Starting binder sequence: QVQLVESGGGSVQAGGSLRLSCAASGQTLSTWTVGWFRQAPGKEREGVAALRPLTGKTYYADSVKGRFTVSLDNAKNTVYLQMNSLKPEDTALYYCAANSNLRRPPLRPESYDYWGQGTQVTVSA
Target sequence: MKTWEMIKAFSENPNLVFINKRLEEDEPSLRLKFMEGILVWTKDGKHPYDSEFTISKRVLNDEWIPEEE

The predicted pose of the binder on its target:
């Protein structure tokens, strides 16, 4: 899904975890999720990797995959 | 935070059809996992069908595959279980359940935090 759709999905369900399609090849463990009310990058699902998610021009056109079991 | 209300249960002869409904309030189900479970007297609650609308994935117990279909009406925030070719062994109390964590197994009762009250389905020979 597109970045806009991913943000909408988070507004409906903050427990979602997303994979960025562009970053997956180089960073296969990288995930986007909420931690303590802030949207953050994480590699282990438990600790912030680079603390906060920011919307860049490149990110606006990214595609995202919801993580499942 | 979310409330689930099942309806559509009843009595039917073997070979018949029923459609169960699960109306949800307090949260939109389009980004959740929604499951149908059933429990017969003296048995444990078992997973029947589940849907993840966000990914379009559906899950079925082997015993109902090809006979039961789960679907969501986003506009009504309502999940349906279409039950065809019903058998006496499908007789049970049917529950709707919902869970916001898509990483939990979809047919396990332990994966679900919110449950409806149940609706009785009785299939006579």
């Amino acid at each position: 899904m597109k970045t806009w759709e991913m943000i909408k999905a988070f507004s409906e369900n903050p427990n979602l975890v997303f994979i960025n399609k562009r970053l997956e090849e180089d960073e296969p463990s990288l995930r986007l999720k909420f931690m303590e009310g802030i949207l953050v990058w994480t590699k282990d699902g438990k600790h912030p990797y680079d603390s906060e998610f920011t919307i860049s021009k490149r990110v606006l056109n990214d595609e995202w995959i919801p993580e499942e079991e | 935070q979310v409330q689930l209300v099942e309806s559509g249960g009843g009595s039917v002869q073997a070979g018949g059809s029923l459609r169960l409904s699960c109306a949800a309030s307090g949260q939109t189900l389009s980004t959740w996992t929604v499951g149908w479970f059933r429990q017969a007297p003296g048995k444990e609650r078992e997973g029947v069908a589940a849907l993840r609308p966000l990914t379009g994935k559906t899950y079925y117990a082997d015993s109902v595959k090809g006979r039961f279909t789960v679907s969501l009406d986003n506009a009504k925030n309502t999940v349906y279980l279409q039950m065809n070719s019903l058998k006496p062994e499908d007789t049970a109390l049917y529950y709707c359940a919902a869970n916001s964590n898509l990483r939990r197994p979809p047919l396990r009762p332990e994966s679900y935090d919110y449950w409806g009250q149940g609706t009785q389905v009785t299939v006579s020979a």

The target is a DUF551 domain-containing protein from Peptoclostridium, and the chain shown may be one domain of it. The binder is a nanobody, numbered here sequentially along the chain shown. In this document, structures and binding effects alike are computed inferences, not laboratory observations.

In the starting model, all three binder loops reach the target. In CDR1, Ser30 hydrogen-bonds to target Glu12, Thr31 packs against target Ala9 and Glu12 while its backbone hydrogen-bonds to target Asn13, and Trp32 rests on Asn13. In CDR2, Leu54 fills a greasy patch made by target Met1, Leu16 and Pro66, while Arg52, Thr55, Lys57 and Tyr59 address the acidic tail, chiefly target Glu68. In CDR3, Ser100 bonds to target Asn13 and Asn15, Leu102 covers target Leu16, and Arg103 pairs with target Glu67. The site thus combines a helix edge (Ala9, Glu12), a small hydrophobic patch and a run of acids (Glu67 to Glu69). Each candidate below is compared with the template, meaning the best design so far.

The first candidate carries two CDR3 mutations, Ser100Asn and Arg103Leu. Their joint effect on predicted binding to the target is close to nil, and the template stays as it is. Asn100 keeps both hydrogen bonds of Ser100 and adds packing on target Asn15. Leu103 gives up the salt bridge to target Glu67 but still lies against Glu67 and Glu68, which may be why the lost charge costs so little.

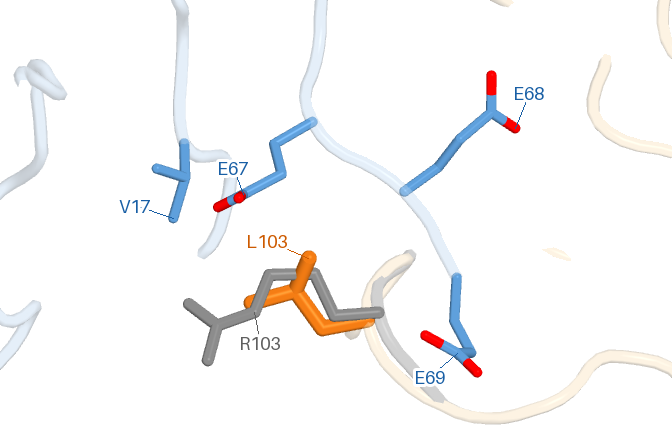
Close-up of Arg103Leu with target residues Val17, Glu67, Glu68 and Glu69; the old side chain is gray, the new one orange and the target blue. In every panel, a dashed line is a polar contact in that particular model; the text follows the consensus of the predictions, so the two can differ.

The next candidate combines Thr31His in CDR1 with Ser100Arg in CDR3. In this variant, predicted recognition of the target is far poorer than in the template, which is retained. Thr31 and Ser100 both sit close to target Asn13, and both replacements are much larger. The model no longer settles on one arrangement, so new contacts cannot be read; crowding is a plausible cause, but the two mutations cannot be separated.

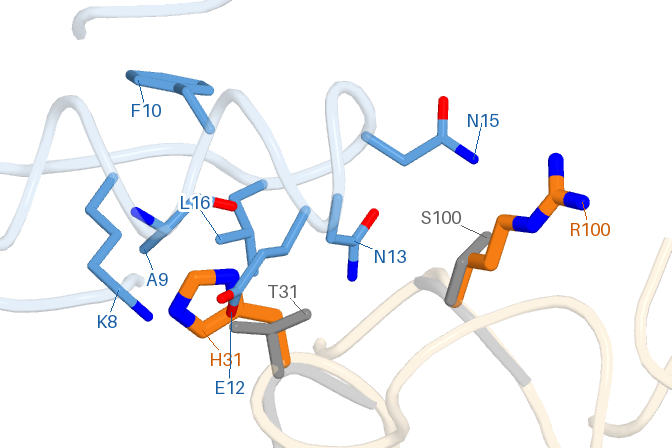
Close-up of Thr31His and Ser100Arg, laid onto the earlier design's pose, with target residues Lys8, Ala9, Phe10, Glu12, Asn13, Asn15 and Leu16.

Arg103Phe and Arg104Asn follow, neighbors in CDR3. After these mutations, the binder is predicted to hold on to the target far more loosely than the template does, and neither is kept. Arg103 pairs with target Glu67, whereas Arg104 only grazes Glu69. The pair removes two positive charges facing an acidic stretch, which probably hurts, though the variant's own contacts are not reliably placed.

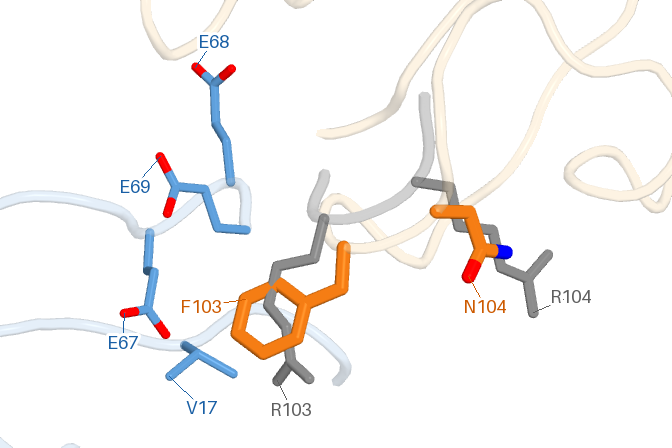
Close-up of Arg103Phe and Arg104Asn with target residues Val17, Glu67, Glu68 and Glu69.

Introduced into the template, Thr31Ser in CDR1 and Leu102His in CDR3 together produce a large predicted loss in binding, and the template stands. Thr31 packs on target Ala9 and Glu12; Leu102 covers target Leu16. Histidine is more polar than leucine and likely suits Leu16 less well. No dependable arrangement emerges for the variant, so the blame cannot be divided.

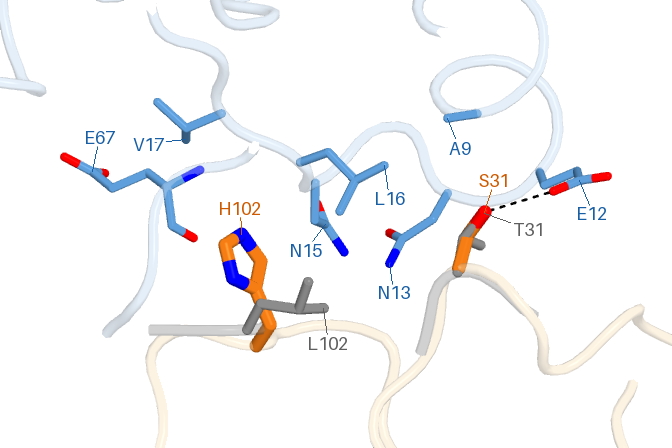
Close-up of Leu102His and Thr31Ser with target residues Ala9, Glu12, Asn13, Asn15, Leu16, Val17 and Glu67.

Another candidate pairs Arg52Lys in CDR2 with Pro106Tyr in CDR3. The predicted effect on target binding is strongly unfavorable, and the template is unchanged. Arg52 forms salt bridges with target Glu68 and Glu69, and lysine would keep the charge; Pro106 lies at the margin, near Glu69. Charge alone therefore does not explain the result, and the model offers no trustworthy new contacts.

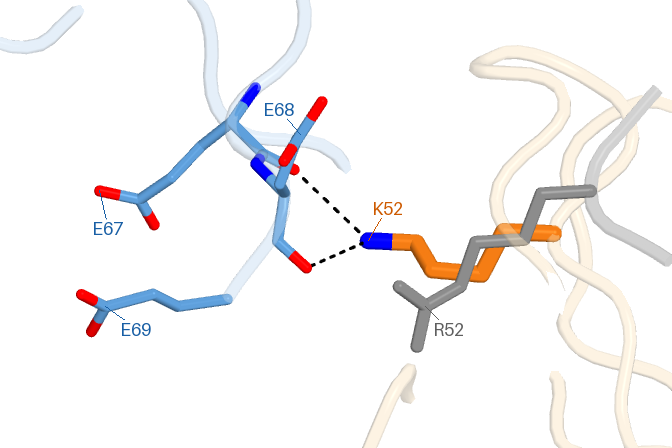
Close-up of Arg52Lys with target residues Glu67, Glu68 and Glu69.

Pro106Ile is then tried alone. In this variant, predicted recognition of the target is far poorer than in the template, which keeps its proline. Pro106 has only marginal contact with target Glu69, so the contacts lost do not account for so large a drop. The result does show that this CDR3 position can matter without gripping the target.

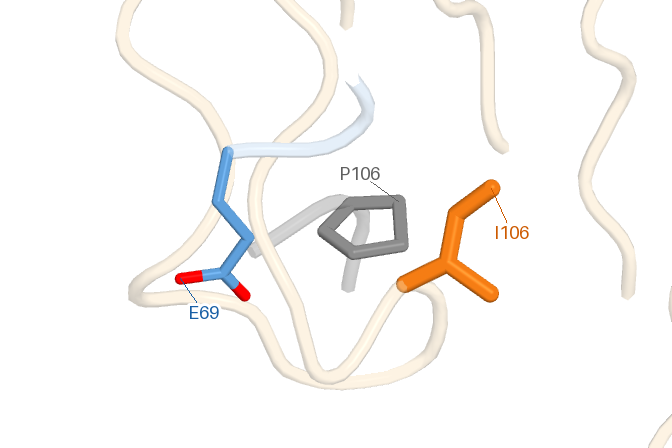
Close-up of Pro106Ile with target residue Glu69.

The next candidate holds Asn99Ser and Arg104Lys, both in CDR3. After these mutations, the binder is predicted to hold on to the target more tightly than the template does, so both are carried forward. Residue 99 has no steady target contact before or after, and residue 104 remains at the fringe near target Glu69, still positively charged. The visible gain is next door, where the Arg103 side chain now hydrogen-bonds to the backbone of target Asn15. Which mutation helps is unresolved.

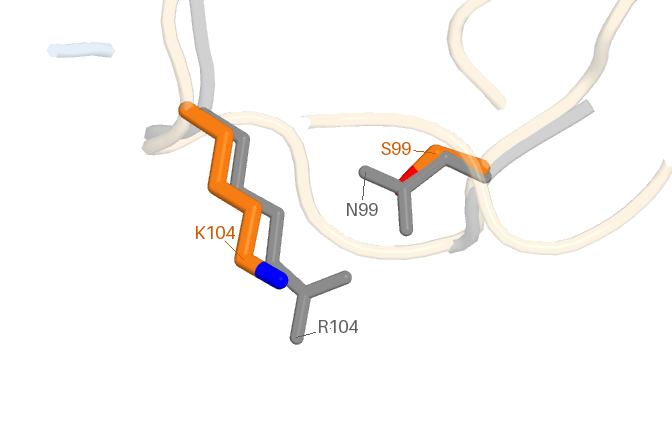
Close-up of Arg104Lys and Asn99Ser, with no target residue near enough to be drawn.

Introduced into the new template, Leu54Phe in CDR2 and Ser100Phe in CDR3 produce a large predicted loss in binding, and neither is retained. Leu54 fits against target Met1, Leu16 and Pro66, while Ser100 hydrogen-bonds at target Asn13 and Asn15. Phenylalanine is bulkier at both positions and cannot replace the serine side chain's hydrogen bond. Either change could be responsible, and the variant has no well-defined placement to decide between them.

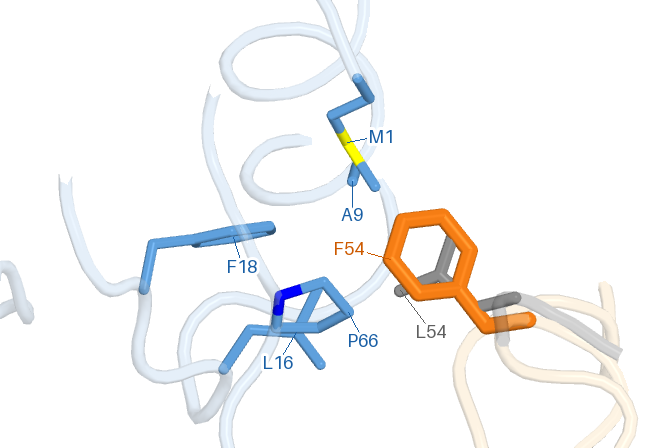
Close-up of Leu54Phe with target residues Met1, Ala9, Leu16, Phe18 and Pro66.

Ser30Arg is a single mutation in CDR1. Its predicted effect on target binding is favorable, and Arg30 joins the template. Ser30 hardly meets target Glu12 in this template; Arg30 forms a salt bridge with it, despite lying near the like-charged target Lys8. The attraction to Glu12 seems to outweigh that repulsion. Leu54 also gains contact with target Ala9.

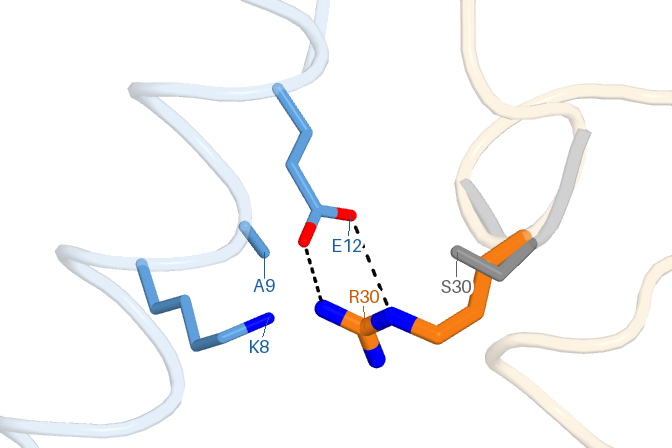
Close-up of Ser30Arg with target residues Lys8, Ala9 and Glu12.

Position 30 is changed again, by Arg30Asn. In this variant, predicted recognition of the target is poorer than in the template, so Arg30 stays. Asn30 still hydrogen-bonds to target Glu12, and the side chain of binder Gln27 adds a bond to the Glu12 backbone. Even so, the neutral side chain cannot make a salt bridge, which probably explains the loss.

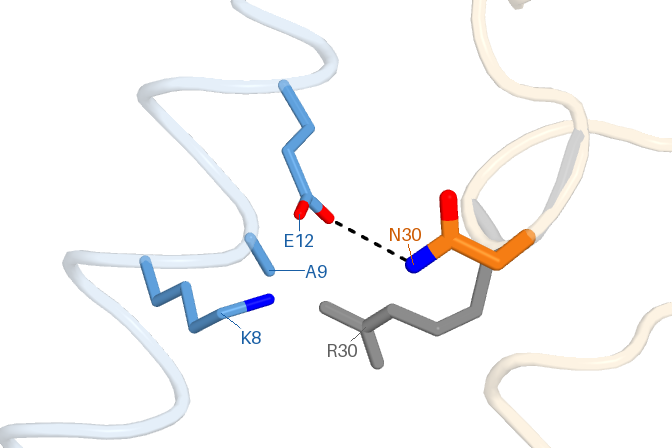
Close-up of Arg30Asn with target residues Lys8, Ala9 and Glu12.

Thr33Ser and Val34Leu come together, both in CDR1. After these mutations, the binder is predicted to hold on to the target more tightly than the template does, and both are carried forward. Neither position has steady target contact before or after. Elsewhere, Gln27 and Arg52 gain side-chain hydrogen bonds to the backbones of target Glu12 and Glu69, while Arg52 loses its salt bridge to Glu69, Tyr59 its bond to Glu68, and Arg103 its packing there. This mixed exchange does not clearly explain the gain, nor can the two mutations be told apart.

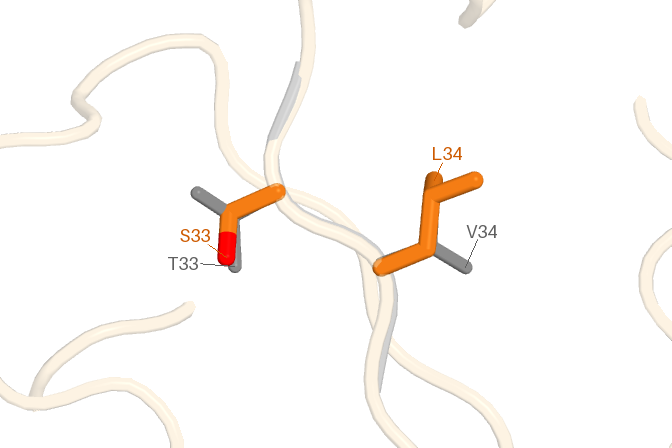
Close-up of Thr33Ser and Val34Leu, with no target residue near enough to be drawn.

Introduced into this template, Arg30Ser in CDR1 and Arg108Asp in CDR3 produce a large predicted loss in binding, and the template is kept. Ser30 only brushes target Glu12, so the salt bridge is gone; Leu54 also leaves target Ala9. Residue 108 has no steady target contact in either form. Losing the charge at position 30 is a likely contributor, but the share owed to Asp108 is unknown.

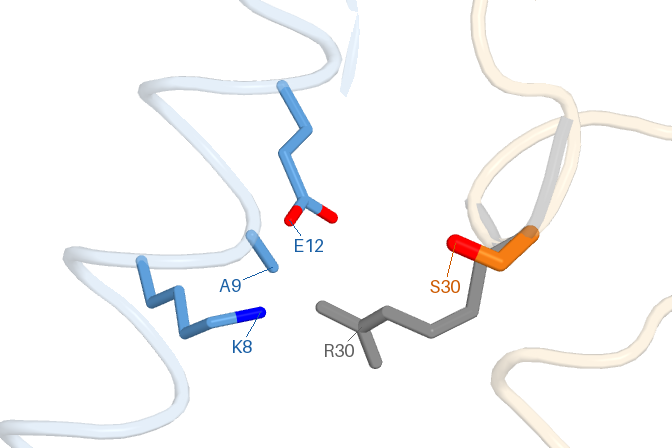
Close-up of Arg30Ser with target residues Lys8, Ala9 and Glu12.

The next candidate joins Arg30His in CDR1 to Ser100Gly in CDR3. The predicted effect on target binding is strongly unfavorable, and neither mutation is adopted. His30 scarcely reaches target Glu12. Gly100 keeps the backbone hydrogen bond to target Asn13 but, having no side chain, loses the one to Asn15. Both losses may count.

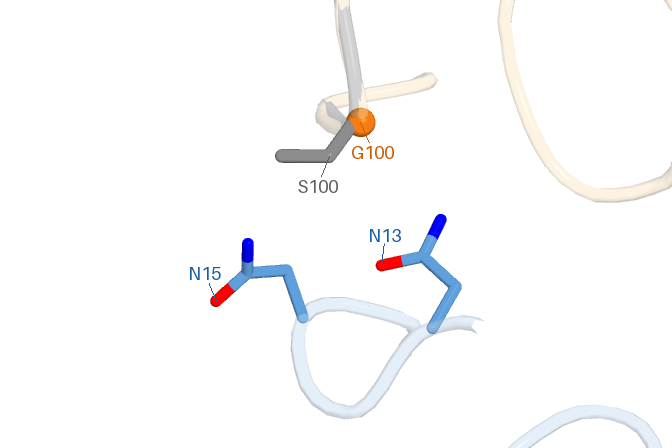
Close-up of Ser100Gly with target residues Asn13 and Asn15.

Gln27His in CDR1 and Leu54Met in CDR2 are tested together. In this variant, predicted recognition of the target is poorer than in the template, which is retained. His27 preserves the hydrogen bond to the Glu12 backbone. Met54 still covers target Met1, Leu16 and Pro66 but drops Ala9, and Arg52 loses its bond to the Glu69 backbone. The slacker fit at position 54 may contribute.

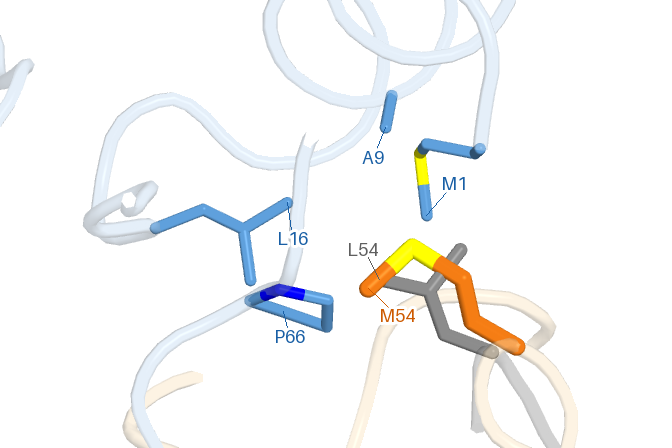
Close-up of Leu54Met with target residues Met1, Ala9, Leu16 and Pro66.

Arg103Ser is a lone CDR3 mutation. After it, the binder is predicted to hold on to the target far more loosely than the template does, so Arg103 remains. Arg103 hydrogen-bonds to the backbone of target Asn15 and packs on Val17 and Glu67; Ser103 has only a faint contact with Glu69. Serine is probably too short to cover this surface, whereas the earlier leucine kept some of that packing.

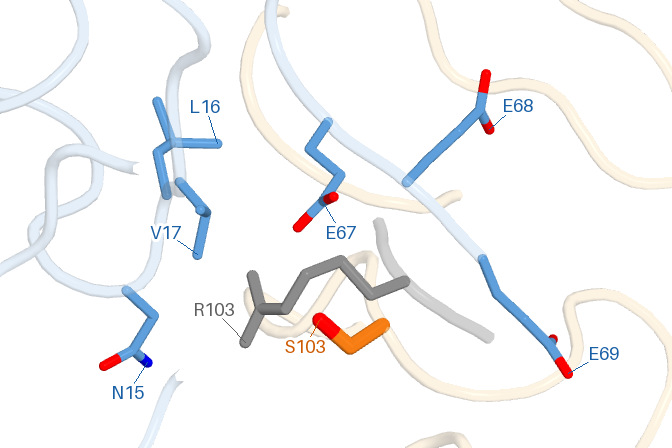
Close-up of Arg103Ser with target residues Asn15, Leu16, Val17, Glu67, Glu68 and Glu69.

Introduced alone into the template, Thr31Ser produces a large predicted loss in binding, and Thr31 is kept. Ser31 retains the backbone bond to target Asn13 and gains a hydrogen bond to Glu12, yet no longer packs on Ala9 and Glu12. The missing methyl group is the likely reason.

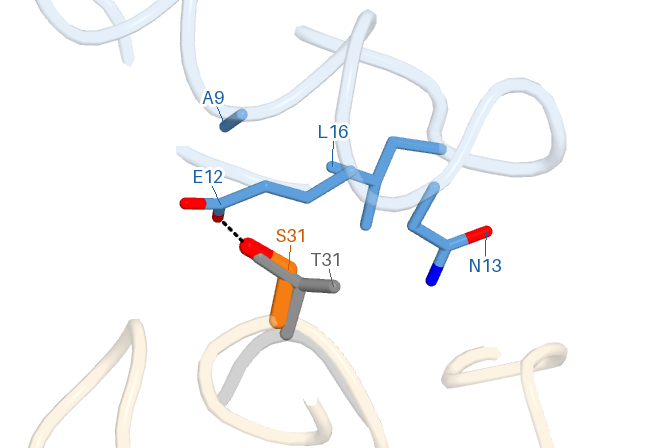
Close-up of Thr31Ser with target residues Ala9, Glu12, Asn13 and Leu16.

Two CDR3 mutations follow, Leu102Phe and Arg108Glu. Their predicted effect on target binding is strongly unfavorable, and the template is unchanged. Phe102 keeps both the packing on target Leu16 and the backbone pairing with Glu69, so its contacts do not explain the drop. Residue 108 has no steady contact, though reversing its charge near a target rich in acids could cause repulsion.

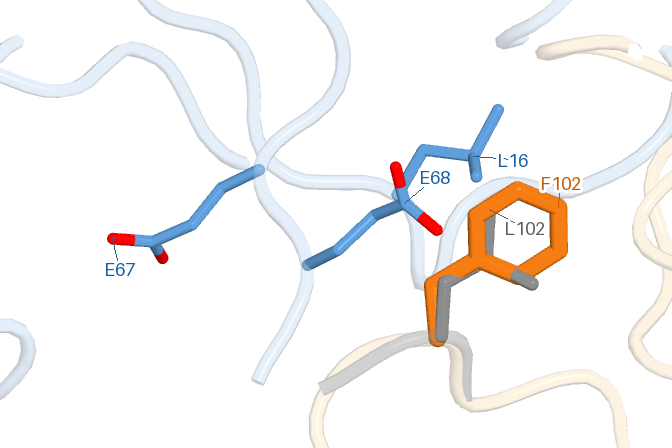
Close-up of Leu102Phe with target residues Leu16, Glu67 and Glu68.

Arg30Leu changes CDR1 alone. In this variant, predicted recognition of the target is far poorer than in the template, which keeps Arg30. Leu30 barely reaches target Glu12 and, being uncharged, cannot form the salt bridge. Leu54 also loses target Ala9.

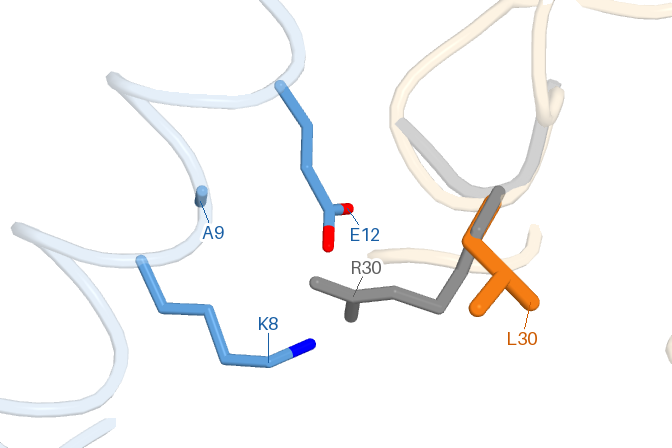
Close-up of Arg30Leu with target residues Lys8, Ala9 and Glu12.

Ser100Gln and Pro106Ala, both in CDR3, form the next candidate. After these mutations, the binder is predicted to hold on to the target more loosely than the template does, and neither is kept. Gln100 keeps the backbone bond to target Asn13 but loses the side-chain bond to Asn15; Ala106 gains a backbone bond to Glu69. Gln27 and Trp32 lose their contacts with Glu12 and Asn13. The longer side chain at position 100 may disturb the fit, but the pair leaves this open.

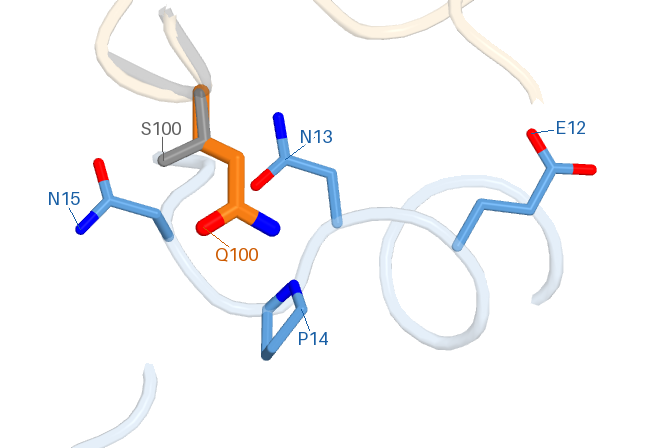
Close-up of Ser100Gln with target residues Glu12, Asn13, Pro14 and Asn15.

The overall best is the template carrying Ser30Arg, Thr33Ser, Val34Leu, Asn99Ser and Arg104Lys, predicted to bind far better than the starting design.

Final binder sequence: QVQLVESGGGSVQAGGSLRLSCAASGQTLRTWSLGWFRQAPGKEREGVAALRPLTGKTYYADSVKGRFTVSLDNAKNTVYLQMNSLKPEDTALYYCAASSNLRKPPLRPESYDYWGQGTQVTVSA

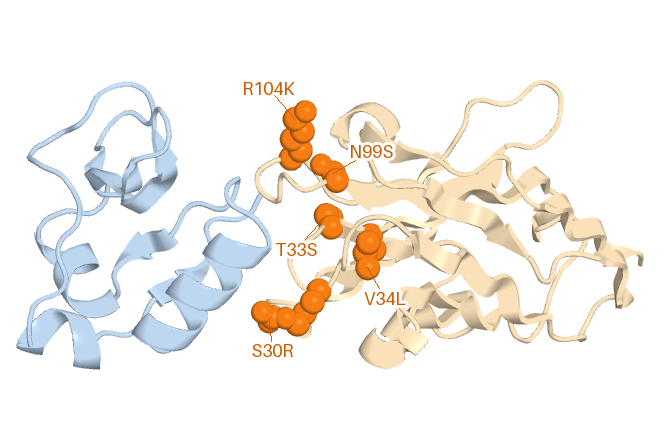
The whole final complex, with the target pale blue, the binder pale orange and the side chains that differ from the start shown as orange spheres.

For this target, the predictions favor a positive charge at binder position 30, facing target Glu12: arginine outperforms serine, asparagine and leucine in single changes, and histidine fares badly in a pair. Position 31 favors threonine, small but with a methyl group to pack on Ala9 and Glu12; even serine alone is costly. Position 54 appears to want leucine's compact hydrophobic shape against Met1, Ala9, Leu16 and Pro66, although phenylalanine and methionine are tested only alongside other mutations. Leucine at 102 likewise covers Leu16, with its replacements also tested only in pairs.

Position 103 needs reach and bulk: arginine serves well, leucine is tolerated in one early pair, and serine fails alone. At position 100, a small polar side chain that bonds to Asn15 looks best; asparagine is tolerated, while glycine, glutamine, arginine and phenylalanine all appear in weaker pairs. Arg52, Thr55 and Lys57 meet the acidic tail with charge or hydrogen bonds, but only Arg52 is varied, and never alone. Proline at 106 is worth keeping, since isoleucine alone is sharply unfavorable. Acidic residues at 108 are best avoided, with the caution that both arrive with another mutation. Finally, the gains from the pairs at 33 and 34 and at 99 and 104 show that residues with little or no target contact can still matter, for reasons the contacts do not reveal.